# Minibinder contacts on 5-formyltetrahydrofolate cyclo-ligase

The site on 5-formyltetrahydrofolate cyclo-ligase from Clostridium acidisoli poses a problem of mixed chemistry. Aromatic and aliphatic side chains, which favor burial, lie among amides and positive charges, which need water or a polar partner. A binder has to cover the first group without stranding the second.

Target sequence: MQIKNKEEIRRYMLNKRDKLSRTEKANLDNFIFENITQNPYFLSAKVIFSYVSFQNEVDTHRIIRHAFDLGKKVCVPKVINREKGMKVLYIESIEELIPSKMGILEPDINKEATSINDIDMAIVPGLAFDNFGGRLGYGGGFYDRFFEGSNIKKIAIGYEFQILKNVPKEEHDILIDGIITEKNFINFKKRF

Starting binder, a helical minibinder of 63 residues: MKKVTEDEFYALSGKEFEERILAVREEDGDEIYDKLSNAGSAEAVLLAFFEYIEENHPELLKR

Computed backbone of the complex, before any changes:
Amino acid sequence: MQIKNKEEIRRYMLNKRDKLSRTEKANLDNFIFENITQNPYFLSAKVIFSYVSFQNEVDTHRIIRHAFDLGKKVCVPKVINREKGMKVLYIESIEELIPSKMGILEPDINKEATSINDIDMAIVPGLAFDNFGGRLGYGGGFYDRFFEGSNIKKIAIGYEFQILKNVPKEEHDILIDGIITEKNFINFKKRF
Amino acid sequence: MKKVTEDEFYALSGKEFEERILAVREEDGDEIYDKLSNAGSAEAVLLAFFEYIEENHPELLKR
Repeated sequence: MQIKNKEEIRRYMLNKRDKLSRTEKANLDNFIFENITQNPYFLSAKVIFSYVSFQNEVDTHRIIRHAFDLGKKVCVPKVINREKGMKVLYIESIEELIPSKMGILEPDINKEATSINDIDMAIVPGLAFDNFGGRLGYGGGFYDRFFEGSNIKKIAIGYEFQILKNVPKEEHDILIDGIITEKNFINFKKRF
Repeated sequence: MKKVTEDEFYALSGKEFEERILAVREEDGDEIYDKLSNAGSAEAVLLAFFEYIEENHPELLKR
């Protein structure tokens, strides 16, 4: 169809995500949990970056707890401001996250900062994806700025309906290295 | 309500953040809740609220 600009795609995907029933979302998130926690990049990673899921995002809380159960280090984002973007901080449990308004969970600013080069795998969010590494975020550019210039493995998690033929891309938009959905793992760097 | 820089806004406690939402809602009505409920991610909520204040209540911000 003719949904062509970033804002139209964002609204469309937010609406589709909001229409998932609690049961549908729980089932999809469970399949994604199984797929990511058995993924070779996840299994081999010692330091994982993960977003902390909010509202109807794919659930990362279980994934983060599982990473700790396996003895991995986990770091999560805290927004500093629009210019500086995000700081990424190590946590020792998901329960230590400071609940703020609207249910947002962020780490204490005094936690140990993570160097981007220490991250073995980043679990990244998005509203839409394509089969070429394109990712459409929420419009603030926070992940694009944080990962700019880095070569760390960036794996998105998302639902199959979030995959489009093409996602509009701009010069500074990051490319992801793969996506894990409820159905499979698409590794863009190993496509031949 | 105390004026804040952008850095101080993102450093607000949850309590201070909620107080600001309530104050803005009292003045402007429910538009702020509609924007924040539809933002879709944590960073999107924070950005949406800051930009809302910047556009509609710049007196609450300091340089």

All structures were computed, and each effect came from comparing predicted interfaces, not from measurement. Every trial changed the best binder so far, called the reference, and was judged against it.

## The Arg82 edge and the binder's Gly40 loop

Trial 1 made the change E6W in the binder's first helix. Glu6 had rested against the target's Asn81 and Arg82, forming a salt bridge with Arg82 and a hydrogen bond to its backbone. The E6W form was predicted to grip the target far less tightly, and no reliable bound arrangement emerged. Tryptophan probably failed by putting a bulky, neutral ring where a carboxylate had met both partners in Arg82.

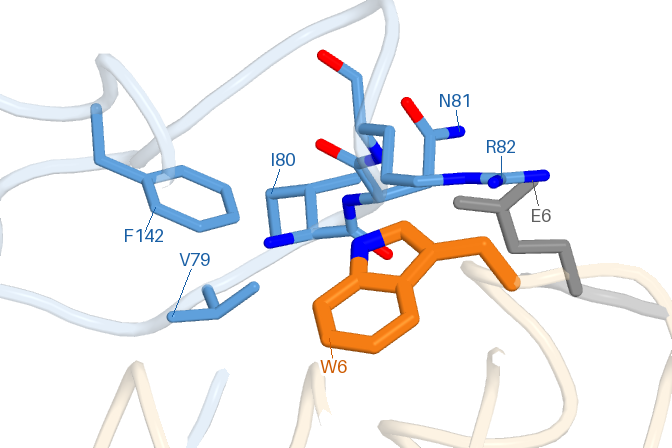
E6W laid onto the reference pose near Asn81 and Arg82, with the old side chain gray, the new one orange and target residues blue. Dashes in these pictures mark polar contacts in a single prediction; only those that persist from model to model count as bonds in the text.

Trial 2 tested G40E in the loop before helix 4, where the backbone of Gly40 hydrogen-bonded to the target's Arg17 and Gln55. Introducing G40E lowered the predicted affinity and left the binder's placement uncertain. Although glutamate might seem to suit a nearby arginine, the loop may have needed glycine's small size or unusual backbone freedom.

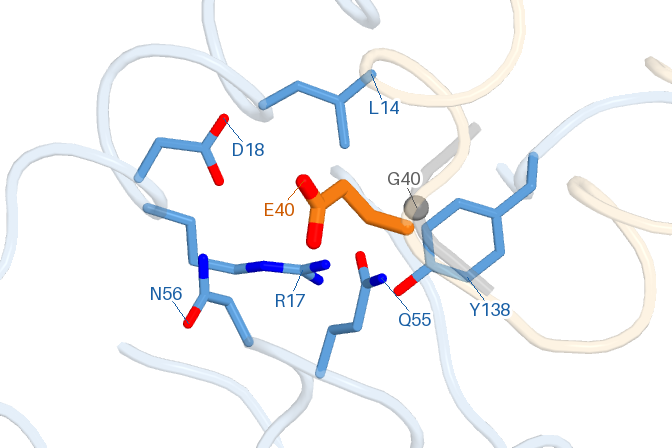
G40E near the target's Arg17, Gln55 and Tyr138.

Trial 3 returned to Glu6, the partner of the target's Asn81 and Arg82, with E6I. The binder bearing E6I was modelled to engage the target less tightly than the reference did. Ile6 made no lasting contact. Elsewhere, binder Leu12 and Val45 picked up the target's Lys101 and Met102, respectively, while binder Leu36 lost its backbone bond to the target's Gln55. A smaller hydrocarbon evidently could not replace the carboxylate either.

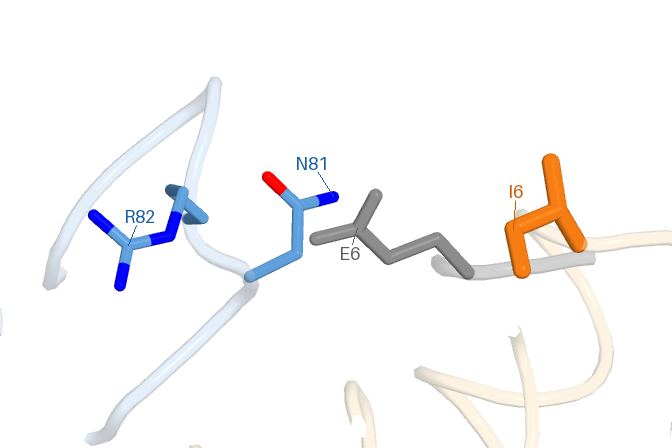
E6I beside the target's Asn81 and Arg82.

Trial 4 made E51Y in helix 4, where Glu51 only grazed the target's Arg82. Predicted binding went down sharply, with no dependable pose. So faint a contact did not explain the loss, though removing negative charge near Arg82 may have contributed.

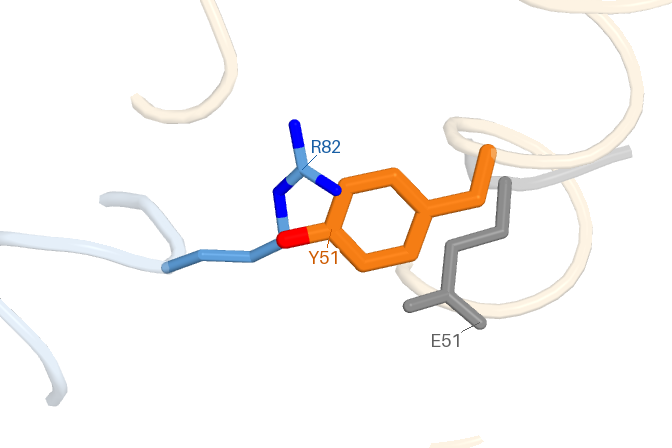
E51Y laid onto the reference pose beside the target's Arg82.

## The hydrophobic surfaces

Trial 5 made Y10W in helix 1, where Tyr10 lay against the target's Val79, Ile80 and Asn81. The change weakened the computed interaction. Trp10 kept Val79 and Asn81 but left Ile80, and binder Glu6 lost both its packing on Asn81 and its bond to the Arg82 backbone. Binder Leu12, Val45 and Leu36 shifted as in trial 3. The larger ring probably nudged Glu6 out of position.

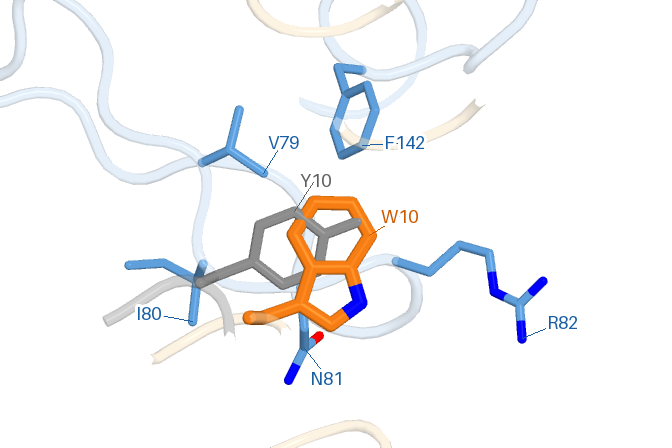
Y10W against the target's Val79, Ile80 and Asn81.

Trial 6 tested A44Y in helix 4, where Ala44 touched the target's Tyr138. The A44Y form was expected to grip about as tightly as the reference, and it was not kept. Tyr44 still met Tyr138, and binder Glu43 gained contact with the target's Val79 and a hydrogen bond to Tyr143. Binder Leu12 again gained its backbone bond and Leu36 lost its own. The position appeared to have room for a ring but little use for one.

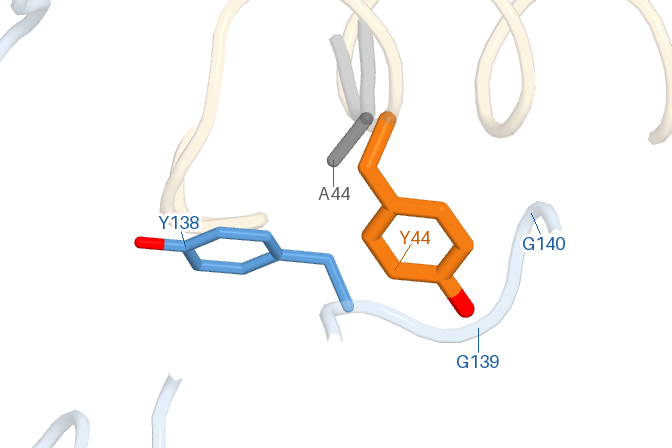
A44Y beside the target's Tyr138, Gly139 and Gly140.

Trial 7 made A42V at the start of helix 4, where Ala42 sat against the target's Phe54 and Ile104. Introducing A42V greatly lowered the predicted affinity, and the model found no convincing complex. Valine adds only two methyl groups, so the likely reading was a close fit with no space for a branched side chain.

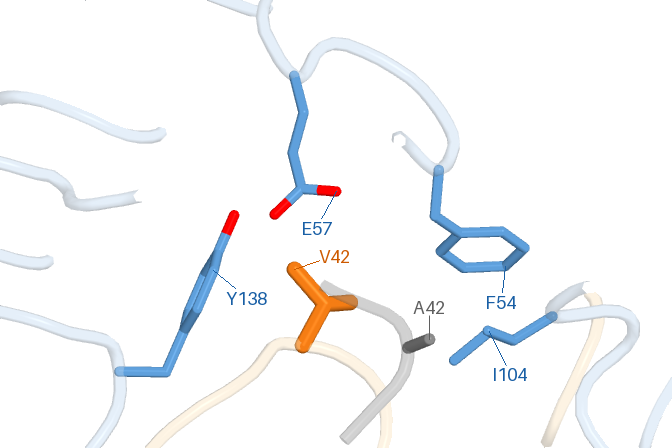
A42V near the target's Phe54 and Ile104.

## The Gln55 rim and helix 1

Trial 8 made N38K in helix 3, where Asn38 brushed the target's Leu14. The binder bearing N38K was predicted to engage more tightly than the reference, and it became the new reference. Lys38 only skimmed Leu14 and Gln55, while binder Tyr33 came to rest on the target's Met102. These contacts did not clearly account for the gain. Lysine favors helices more than asparagine does, so it may have steadied the binder itself.

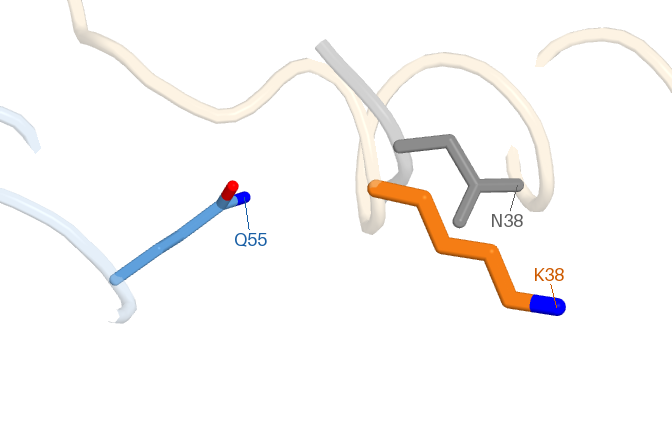
N38K beside the target's Gln55.

Trial 9 combined Y10W with E27R. Tyr10 lay on the target's Val79, Ile80 and Asn81 and now had a backbone bond to Lys101, while Glu27, in helix 2, had no regular target partner. Computed binding went down. Trp10 kept those contacts and added Arg82, Arg27 stayed clear of the target, and binder Phe17 and Val45 reached the target's Met102. However, binder Glu6 lost its packing on Asn81 and Arg82 and its bond to the Arg82 backbone. The echo of trial 5 suggested that tryptophan was again disturbing Glu6, although the effect of E27R remained unknown.

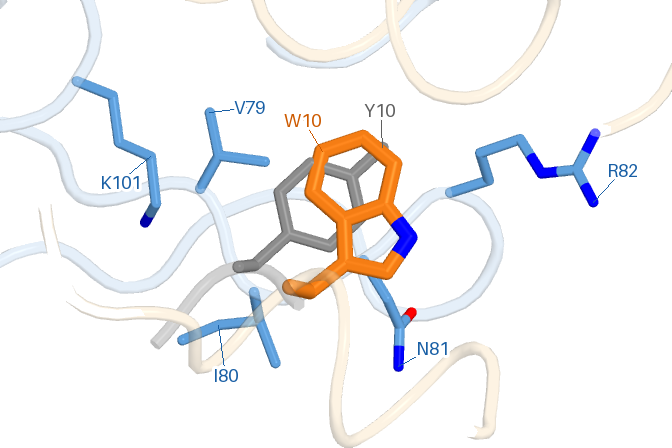
Y10W among the target's Val79, Ile80, Asn81, Arg82 and Lys101.

Trial 10 tested G40R. In this reference, the Gly40 backbone bonded to the target's Arg17, Gln55 and Tyr138. The change greatly weakened the predicted interaction and gave no trustworthy pose. Since both charges had fared poorly here, the loss of glycine was the likely common cause, perhaps made worse by repulsion from Arg17.

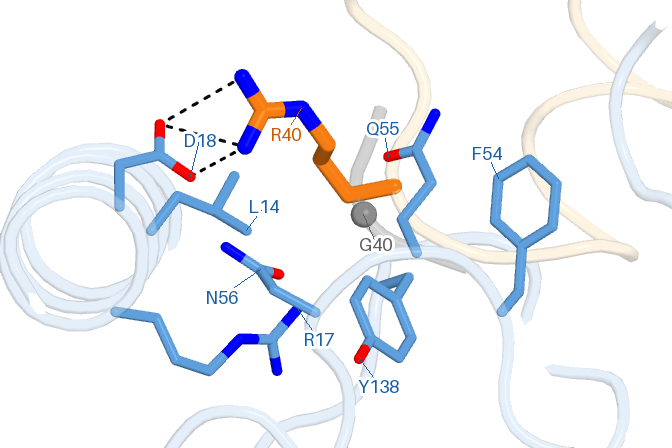
G40R near the target's Arg17, Gln55 and Tyr138.

Trial 11 made D7S in helix 1, where Asp7 hydrogen-bonded to the target's Asn81. The D7S form was modelled to grip about as tightly as the reference and was not carried forward. Ser7 preserved the bond, suggesting that a small polar group sufficed without the charge.

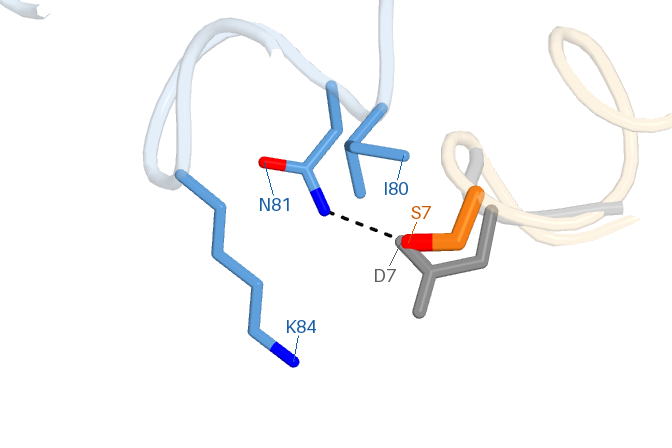
D7S near the target's Ile80, Asn81 and Lys84.

## The Met102 flank and helix 4

Trial 12 paired I21R with F50Y. Ile21, in helix 2, touched the target's Met102, and Phe50, in helix 4, lay against Arg82. Introducing the pair raised the predicted affinity, and both changes entered the reference. Arg21 and Tyr50 kept the same partners, and binder Glu51 formed a salt bridge with Arg82. Binder Phe17 and Val45 settled onto Met102 as Tyr33 left it. Binder Glu18 lost a hydrogen bond to the Met102 backbone, and Leu36 lost its bond to the target's Gln55. Both new side chains offer a nonpolar surface with a polar tip, which may have suited partly exposed positions, but neither could be credited alone.

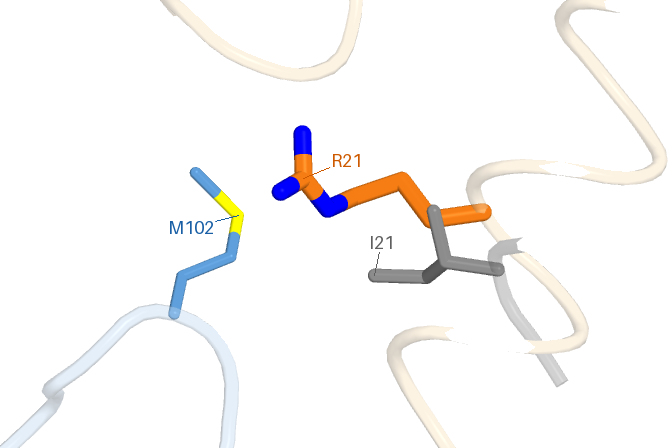
I21R beside the target's Met102.

Trial 13 combined E6D with F17V. Glu6 held its salt bridge and other contacts at the target's Asn81 and Arg82, while Phe17, in helix 2, covered Lys101 and Met102. The binder bearing both was predicted to engage far less tightly than the reference, with no well-defined placement. Aspartate keeps the charge but has less reach, and valine gives up a broad ring. Either or both could have been responsible.

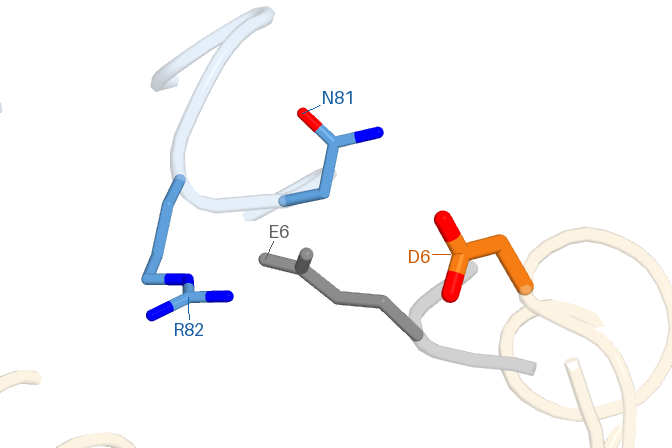
E6D laid onto the reference pose near the target's Asn81 and Arg82.

Trial 14 made E43P near the start of helix 4. Glu43 rested on the target's Val79, Phe142 and Tyr143 and hydrogen-bonded to Tyr143. Predicted binding fell steeply. Pro43 kept Val79 and Phe142 but lost Tyr143, and binder Gly40 lost its backbone bond to the target's Tyr138. Proline lacks glutamate's reach and polar tip, and its rigid ring may also have distorted the preceding loop.

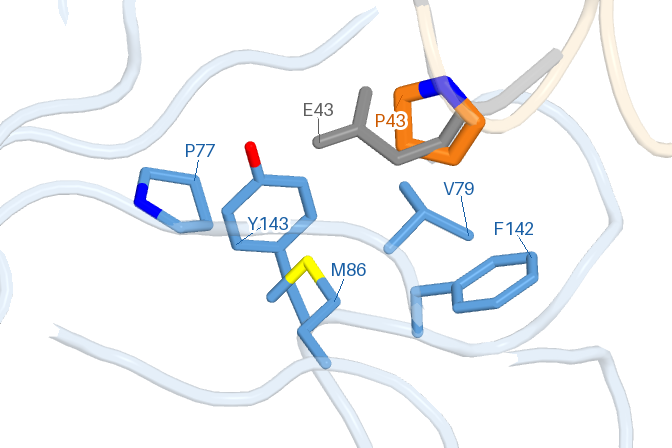
E43P near the target's Val79, Phe142 and Tyr143.

Trial 15 tested F49W in helix 4, where Phe49 lay at the fringe of the target's Met102. The change strengthened the computed interaction and was carried forward. Trp49 was just as marginal a partner for Met102, so the contacts offered no explanation. Better packing within the binder was one possibility.

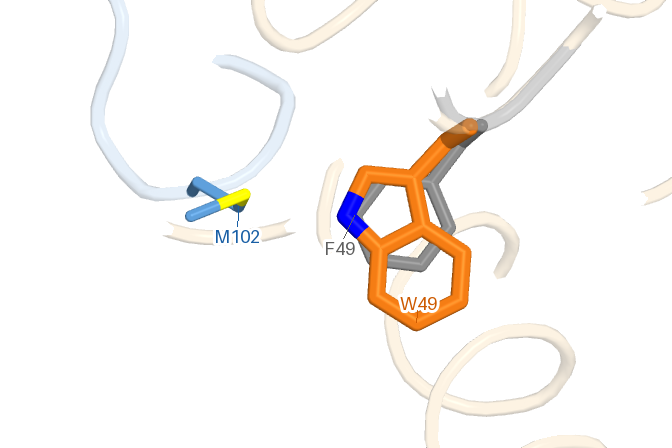
F49W near the target's Met102.

Trial 16 combined L12G with L46F. Leu12, in the loop after helix 1, bonded through its backbone to the target's Lys101, and Leu46, in helix 4, nestled against Val79, Lys101 and Ile104. This form was predicted to grip far less tightly. Gly12 lost the bond and only brushed the target's Lys78 and Ile98, while Phe46 traded Lys101 for Glu106. Binder Tyr10 and Phe17 also let go of Lys101, and Val45 moved from the target's Phe54 to Ile104. New contacts from binder Asp7 to Asn81 and Glu18 to Lys101 did not compensate. A looser loop, an oversized ring or both may have unsettled this region.

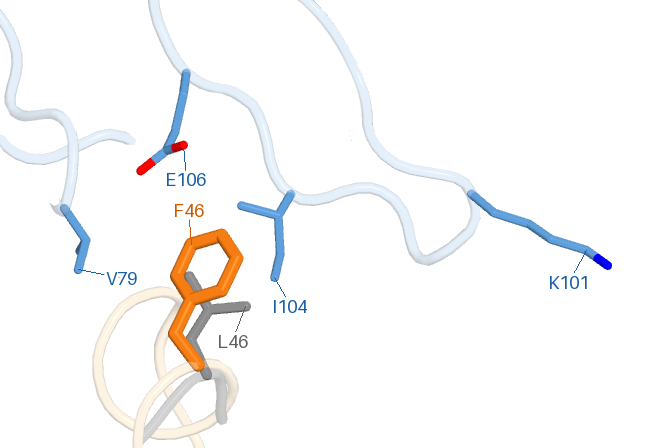
L46F among the target's Val79, Lys101, Ile104 and Glu106.

## The interface as a whole

The best design was the one from trial 15, carrying I21R, N38K, F49W and F50Y. It was predicted to bind far better than the starting design, with a confidently modelled interface.

Final sequence: MKKVTEDEFYALSGKEFEERRLAVREEDGDEIYDKLSKAGSAEAVLLAWYEYIEENHPELLKR

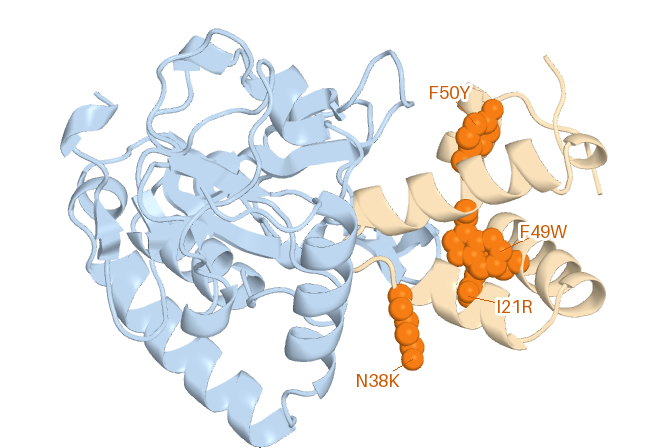
The final complex, with the target pale blue, the binder pale orange and side chains that differ from the start as orange spheres.

The predictions favored a closely fitted helix 4 on the target's hydrophobic surface: a small Ala42 against Phe54 and Ile104, aliphatic Val45 and Leu46 alongside it, and a long, polar-tipped Glu43 reaching Phe142 and Tyr143. Just before that helix, they favored Gly40, whose backbone met the target's Arg17 and Tyr138.

At the target's Arg82, they favored acidic partners. Binder Glu6, Glu51 and the untested Glu54 all formed salt bridges there, with Tyr50 lying alongside. Tyrosine suited binder position 10, and Phe17 and Arg21 covered the target's Met102. Positions 7 and 44 each tolerated a substitute, while Lys38 and Trp49 helped with little direct contact.

The predictions argued against hydrophobic replacements for binder Glu6, tyrosine at 51, tryptophan at 10, charged side chains at 40, branching at 42 and proline at 43. They also disfavored the pairs E6D with F17V and L12G with L46F, without showing which member was at fault.